# Nanobody mutations against a bacterial DUF1883 protein

The binder, a nanobody, covered a surface of a bacterial DUF1883 domain-containing protein formed mostly by a loop rich in lysine, arginine and tyrosine. All structures and binding effects described here were computed, and none was measured.

Target: MNHLNNEFDADAGDVAEVTLDRAANVLLMDSSNYDNYKQGRKYRYYGGYATKSPVRLAVPKHGHWHVVVDLGGGPGQVRASTRLLSGASV

Starting binder: EVKLVESGGGLVQPGGSLRLSCAASGFTFSSYSMGWYRQTPGKQRDLVADIMPSGTKFYGDSVKGRFTISRDNTKNTVYLQMNSLKPEDTAVYYCAAEYGYDPDEDYWGQGTQVTVSS

Backbone model:
Amino acid sequence: MNHLNNEFDADAGDVAEVTLDRAANVLLMDSSNYDNYKQGRKYRYYGGYATKSPVRLAVPKHGHWHVVVDLGGGPGQVRASTRLLSGASV
Amino acid sequence: EVKLVESGGGLVQPGGSLRLSCAASGFTFSSYSMGWYRQTPGKQRDLVADIMPSGTKFYGDSVKGRFTISRDNTKNTVYLQMNSLKPEDTAVYYCAAEYGYDPDEDYWGQGTQVTVSS
């Protein structure tokens, strides 16, 4: 599936802030679930379909995370940017 | 209160069809993956089908090509169309709502019996 992937290291309580130019799925997942996503296997995630921007997703624990933005296999493109906000600044 | 209510189970002859429905309330339906699982006595629940918020679908190997999962977010309902039913499809079918990483926080319906007579 066509998708955008933005990956980063973060701690619990950090927030991934995602800016979108159109409605899209915005998913937060760890590396093992991102591998499942890429391989067409069942995956677990936080987030979902977003119609408003910005989208804020809380990082649940320390680790390496992926923000995935996709259109559910639908046509077109989406532009997205991600920035990481520390838990203290949010 | 979260509620998942399955319907559409019953007795059917081999080769027949059934359509299961699961009506959901008490959570943000469009953010959850919705799944159908089945269980026979003495065995663990097996994945039958799952549908992501994106519409991406996953099927167990034994049902692929025969079963179709779908969802209607305006009705907070997930469906399982079961075609070409076999006696080995006999089980209690459970609806599940899944989000995040902890399976112990998944929501489950009470189940509906499907019986395919041999």
């Amino acid at each position: 599936m066509n998708h955008l992937n933005n990956e980063f290291d973060a701690d619990a309580g950090d927030v991934a802030e995602v800016t979108l130019d159109r409605a899209a799925n915005v998913l937060l997942m760890d590396s093992s679930n991102y591998d499942n996503y890429k391989q067409g296997r069942k995956y677990r995630y936080y987030g979902g379909y977003a119609t408003k921007s910005p989208v804020r997703l809380a990082v649940p624990k320390h680790g390496h995370w992926h923000v995935v933005v996709d259109l559910g296999g639908g046509p077109g493109q989406v532009r997205a940017s991600t920035r990481l906000l520390s838990g203290a600044s949010v | 209160e979260v509620k998942l209510v399955e319907s559409g189970g019953g007795l059917v002859q081999p080769g027949g069809s059934l359509r299961l429905s699961c009506a959901a309330s008490g959570f943000t339906f469009s953010s959850y993956s919705m799944g159908w699982y089945r269980q026979t006595p003495g065995k663990q629940r097996d994945l039958v089908a799952d549908i992501m918020p994106s519409g991406t679908k996953f099927y167990g190997d034994s049902v692929k090509g025969r079963f179709t999962i779908s969802r209607d977010n305006t009705k907070n309902t997930v469906y399982l169309q079961m075609n070409s039913l076999k006696p080995e499809d006999t089980a209690v079918y459970y609806c599940a709502a899944e989000y995040g990483y902890d399976p112990d926080e998944d929501y489950w319906g009470q189940g509906t019996q499907v019986t395919v007579s041999s």

Residues are numbered sequentially along each chain, without an antibody scheme. The target loop ran from G40 to G47, and every mutation was made in the binder.

## Y to D at position 101

In CDR3, Y101 hydrogen-bonded to target D30 and N33 and lay against R44, Y46 and W65. The prediction for aspartate was a probable improvement, and it was carried forward.

D101 formed a salt bridge with target K61 and both hydrogen-bonded to and rested on Y46. These gains apparently outweighed the lost ring contacts and the nearby negative charge of target D30.

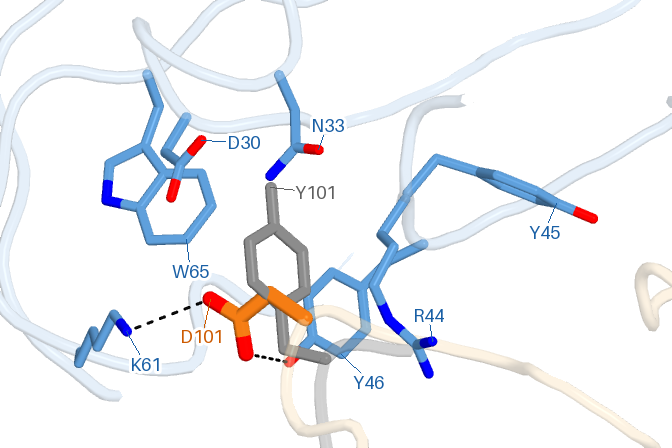
Y to D at position 101, with the old side chain gray, the new one orange, and target residues including D30, Y46 and K61 blue. Here and below, any dashes link polar atoms that lie close in one sampled model; the discussion ignores those that don't recur across predictions.

## F to E at position 58

F58, in CDR2, lay against target R41 and K42. Glutamate here was predicted to disfavor binding, so phenylalanine stayed.

E58 only grazed K42, and neighboring contacts shifted. An acid might seem suited to basic residues, but lysine and arginine also have long hydrocarbon stems, which a ring probably covered better.

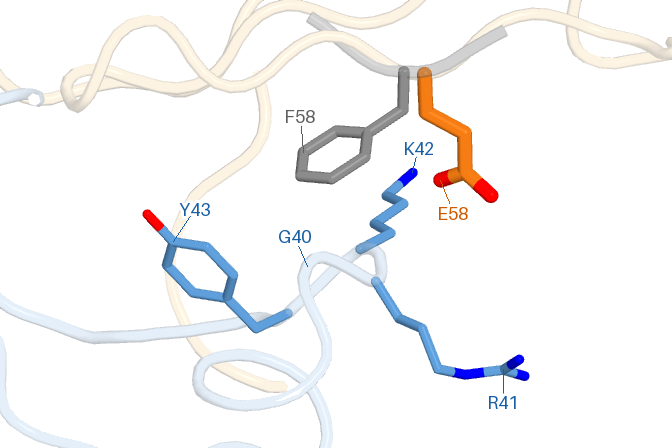
F to E at position 58, beside target G40 through Y43.

## D to W at position 102

D102, in CDR3, only brushed target R44. The tryptophan mutant was computed to be a far weaker binder than the best design so far and was dropped.

No reliable bound arrangement emerged, so contacts could not explain the loss.

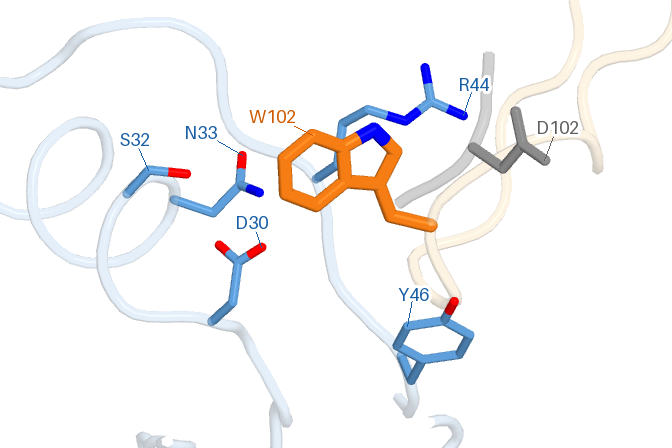
D to W at position 102, overlaid on the earlier pose near target N33, R44 and Y46.

## D to R at position 106

D106, in CDR3, formed a salt bridge with target R44. On this prediction, arginine would make binding weaker, and it was not kept.

R106 put a positive charge near target K42 and R44, probably replacing attraction with repulsion. Binder S31 and Y99 also lost contacts with target Y45.

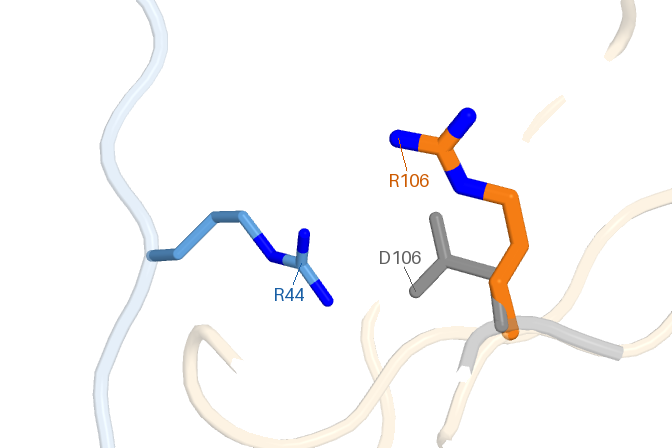
D to R at position 106, with target R44.

## Y to I at position 32

Y32, in CDR1, made slight contact with target Y45. With isoleucine in place, predicted binding fell, and tyrosine was retained.

I32 had no consistent partner on the target, while binder S31, P53 and Y99 lost contacts with target Y45. The binder's tyrosine may have helped position those residues.

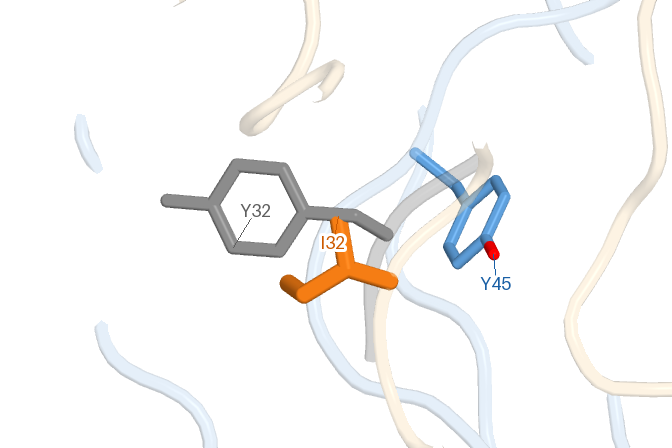
Y to I at position 32, with target Y45.

## S to D at position 33

S33, also in CDR1, scarcely reached target Y45. Swapping in aspartate gave a far stronger predicted binder, which became the best design so far.

D33 sat against Y45 and hydrogen-bonded to it, plausibly because a carboxylate readily accepts hydrogen bonds. Binder L47 gained contact with target K42, and binder E98 with target R44, although binder S31, P53 and Y99 let go of Y45.

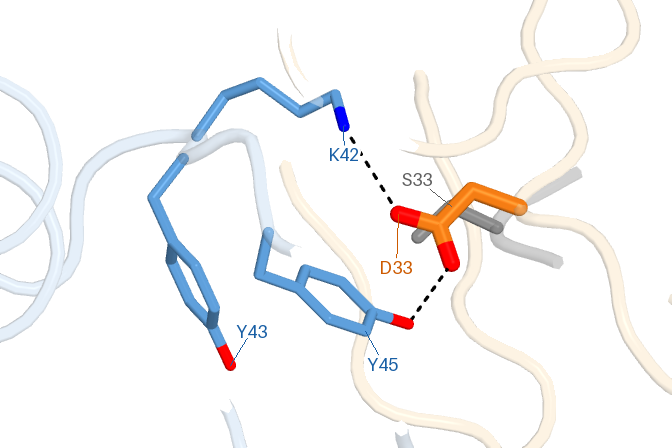
S to D at position 33, near target K42, Y43 and Y45.

## F to L at position 58

Binder F58 now covered target G40 through Y43. Leucine was modelled as a probable impairment and set aside.

L58 only skimmed the same residues. Hydrophobic character alone therefore seemed insufficient without the broad, flat ring.

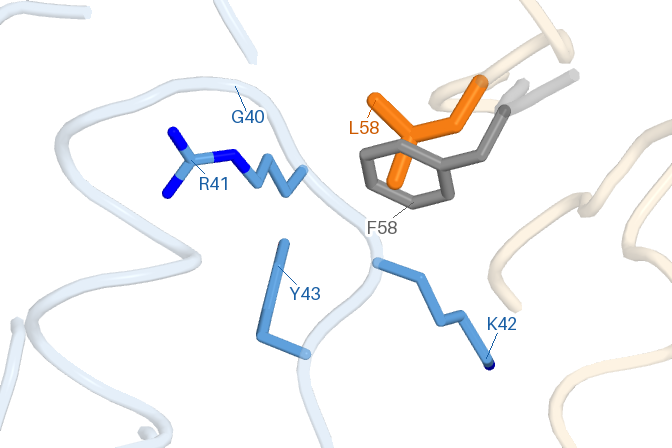
F to L at position 58, beside target G40 through Y43.

## D to Q at position 106

Binder D106 still paired with target R44. Glutamine was predicted to disfavor binding strongly, so aspartate remained.

The mutant could not be placed confidently on the target. Losing the charge probably mattered, but this did not explain why the penalty was larger than for arginine in the earlier design.

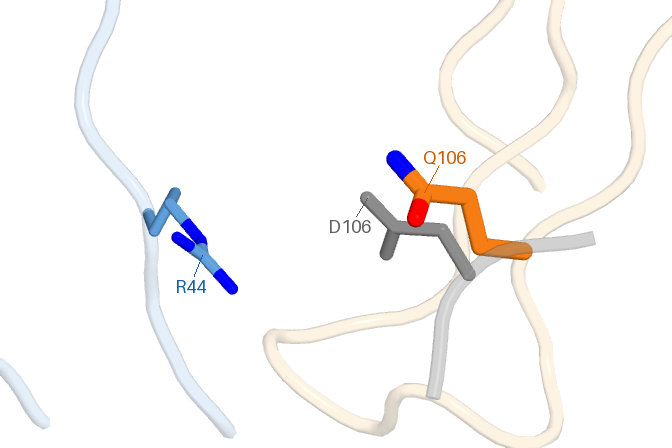
D to Q at position 106, with target R44.

## Y to R at position 99

Y99, in CDR3, leaned on target Y46 and hydrogen-bonded to the backbone of G47. The arginine mutant was computed to be neither stronger nor weaker than the best design so far, and was not adopted.

R99 touched target R44 and Y45 only lightly, suggesting that the tyrosine's contacts had contributed little overall.

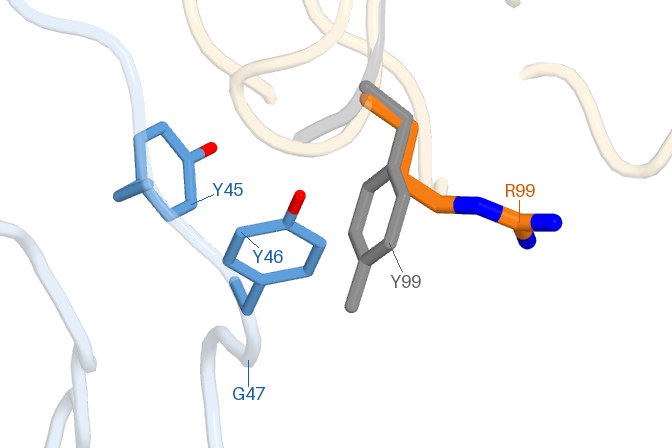
Y to R at position 99, near target Y45, Y46 and G47.

## E to D at position 98

E98, in CDR3, made a salt bridge with target K42 and lay against R44. Aspartate was expected to make binding far weaker and was discarded.

No dependable complex was obtained. Aspartate keeps the charge but is one carbon shorter, so reach was the likely problem.

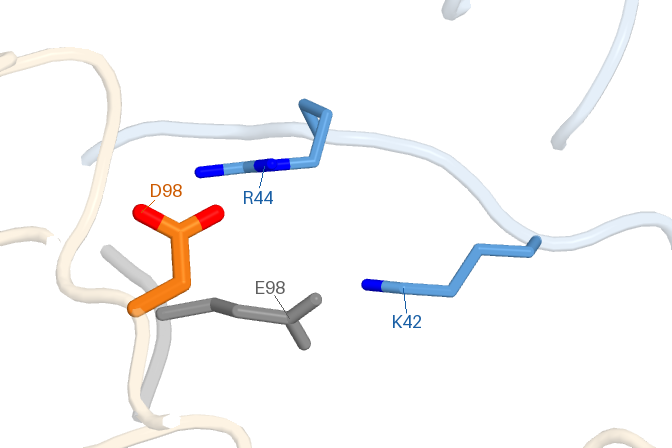
E to D at position 98, overlaid on the earlier pose with target K42 and R44.

## G to L at position 100

The backbone of G100, in CDR3, hydrogen-bonded to target R44 and to the backbone of Y45. With leucine in place, predicted binding fell sharply, and glycine stayed.

How the mutant would sit remained uncertain. A side chain may have blocked the close approach of the backbones or altered the shape of CDR3.

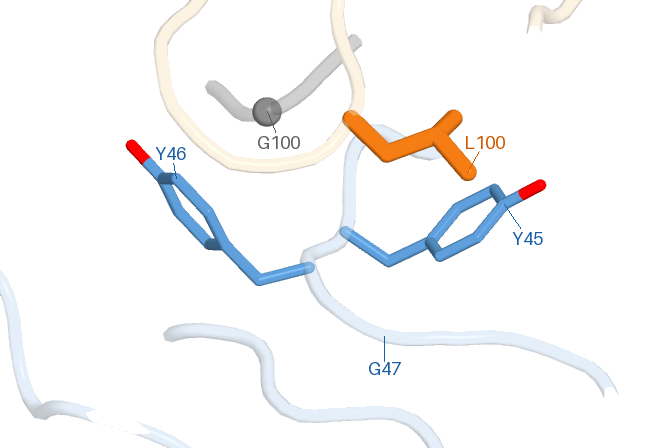
G to L at position 100, overlaid on the earlier pose near target Y45, Y46 and G47.

## D to E at position 33

Binder D33 touched and hydrogen-bonded to target Y45. Swapping in glutamate left a weaker predicted binder, which was not kept.

E33 formed a salt bridge with target K42 instead. That lysine already had binder D50 and E98 as partners, so another acid probably added less than the Y45 contact had.

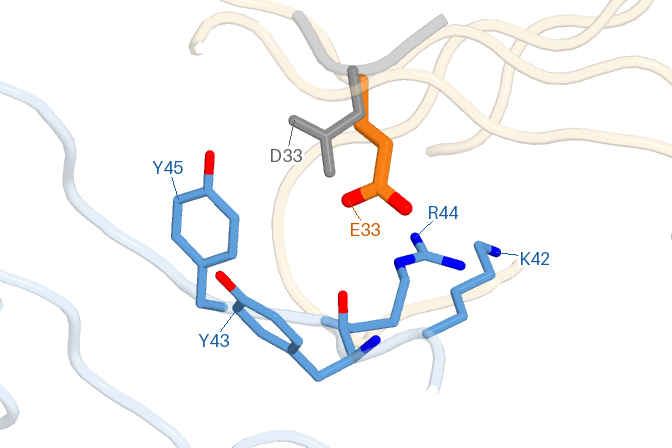
D to E at position 33, near target K42 through Y45.

## D to I at position 33

Isoleucine next replaced D33, the hydrogen-bond partner of target Y45. The computed outcome was a probable large impairment, and aspartate stayed.

I33 rested on Y45 without a hydrogen bond, and binder L47, F58 and E98 lost contacts along the target loop. A branched, nonpolar side chain seemed to disturb the wider fit.

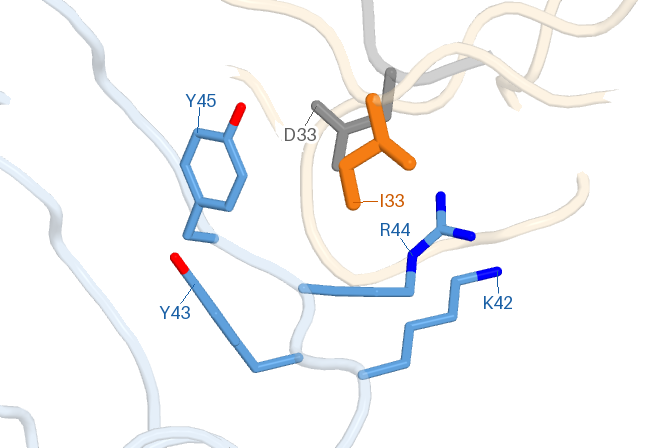
D to I at position 33, near target K42 through Y45.

## M to Q at position 52

M52, in CDR2, lay against target Y43 and Y45. Glutamine was predicted to favor binding and was carried forward.

Q52 kept the contact with Y45 and hydrogen-bonded to Y43. Similar in length to methionine but tipped with an amide, it probably suited these partly polar residues better.

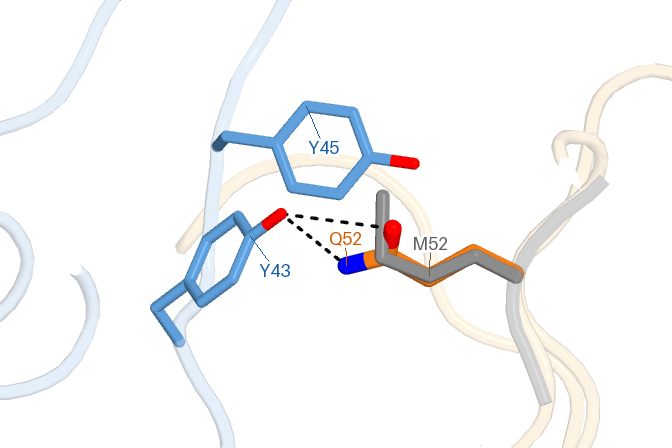
M to Q at position 52, with target Y43 and Y45.

## D to E at position 106

Glutamate replaced D106, the salt-bridge partner of target R44. Compared with the best design so far, this mutant was the weaker predicted binder and was dropped.

The bridge survived, but binder Y99 lost contact with target Y46. Binder D101 traded a hydrogen bond to target Y46 and its K61 bridge for contacts with N33 and R44. The extra length may have displaced CDR3.

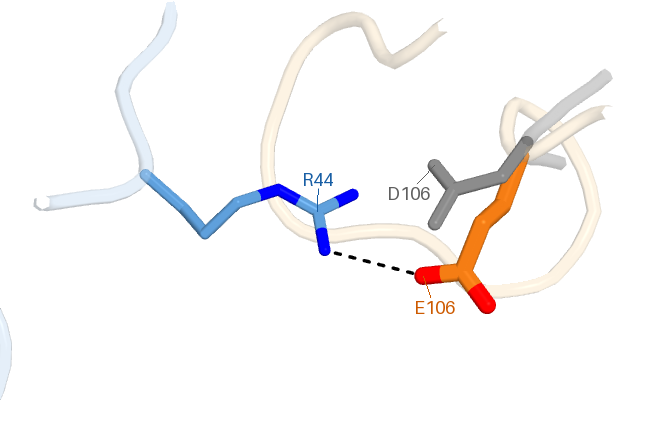
D to E at position 106, with target R44.

## D to W at position 33

Binder D33 still sat against target Y45, hydrogen-bonded to it. On this prediction, tryptophan would make binding far weaker, so it was rejected.

W33 also hydrogen-bonded to Y45 and spread across target Y43 through Y45, but binder L47, Q52 and F58 lost contacts. Its bulk probably pushed those residues out of place.

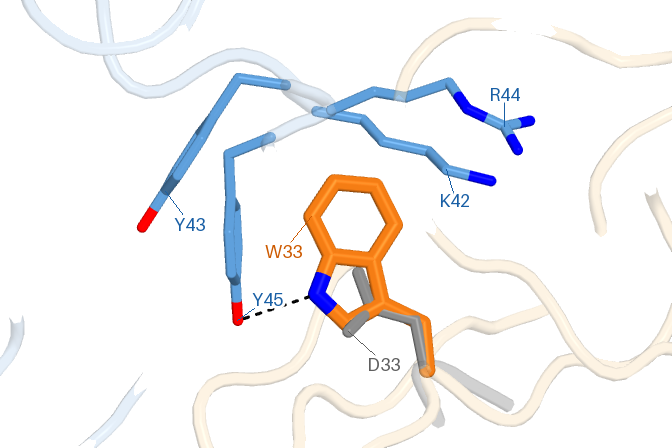
D to W at position 33, near target K42 through Y45.

## F to D at position 58

The ring of binder F58 spanned target G40 through Y43. With aspartate there, modelled binding fell steeply, and phenylalanine was retained.

No trustworthy binding geometry was found. As with glutamate and leucine, loss of the ring's broad surface was a plausible cause.

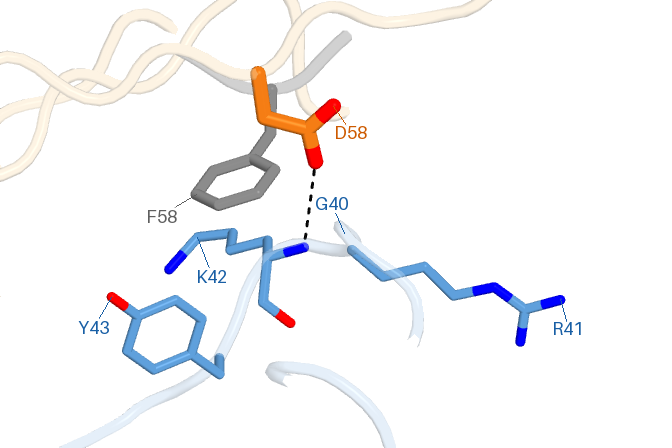
F to D at position 58, beside target G40 through Y43.

## D to W at position 102, with D33 and Q52 present

Binder D102 now brushed target R44 and Y46. With tryptophan swapped in, the binder again ended up far weaker by prediction, and aspartate stayed.

W102 lay on Y46 and hydrogen-bonded to it. Meanwhile, binder D101 lost a hydrogen bond to Y46 and its bridge to target K61, engaging N33 and R44 instead. Tryptophan apparently gained its contacts at its neighbor's expense.

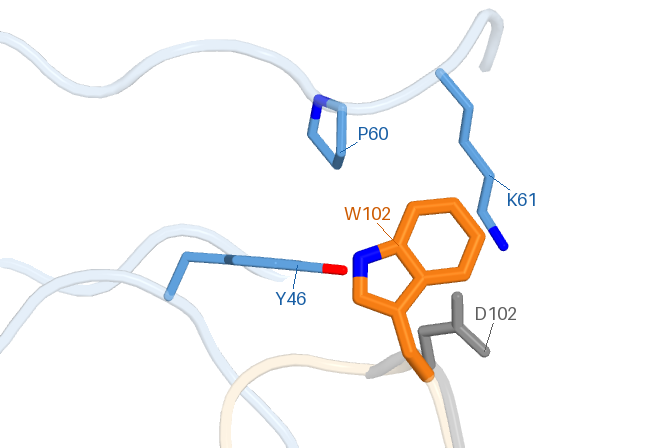
D to W at position 102, near target Y46, P60 and K61.

## The best design and what the target favored

The best design overall combined S to D at position 33, M to Q at position 52 and Y to D at position 101. It was predicted to bind far better than the start, with a confidently modelled interface.

Final binder: EVKLVESGGGLVQPGGSLRLSCAASGFTFSSYDMGWYRQTPGKQRDLVADIQPSGTKFYGDSVKGRFTISRDNTKNTVYLQMNSLKPEDTAVYYCAAEYGDDPDEDYWGQGTQVTVSS

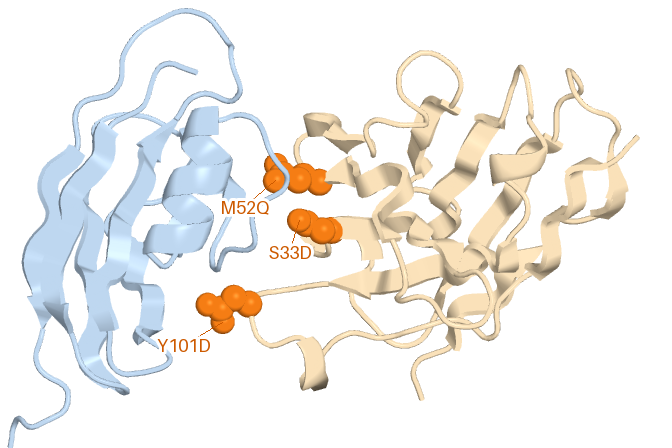
The whole final complex, with the target pale blue, the binder pale orange and side chains that differ from the start as orange spheres.

The predictions favored precisely placed acids opposite the target's basic residues: binder D50 and E98 against K42, D106 against R44, and D101 against K61. Binder framework residues Y37 and L47 also met K42, although they and D50 were never varied. The target's tyrosines were best served by polar binder residues, with D33 at Y45, Q52 at Y43 and D101 at Y46. The predictions also favored an aromatic ring at binder position 58, glycine at 100 and a supporting tyrosine at 32, while position 99 tolerated arginine.

They disfavored changing acid length at binder positions 33, 98 or 106, removing or reversing the charge at 106, giving up the ring at 58, and adding bulk at 33, 100 or 102.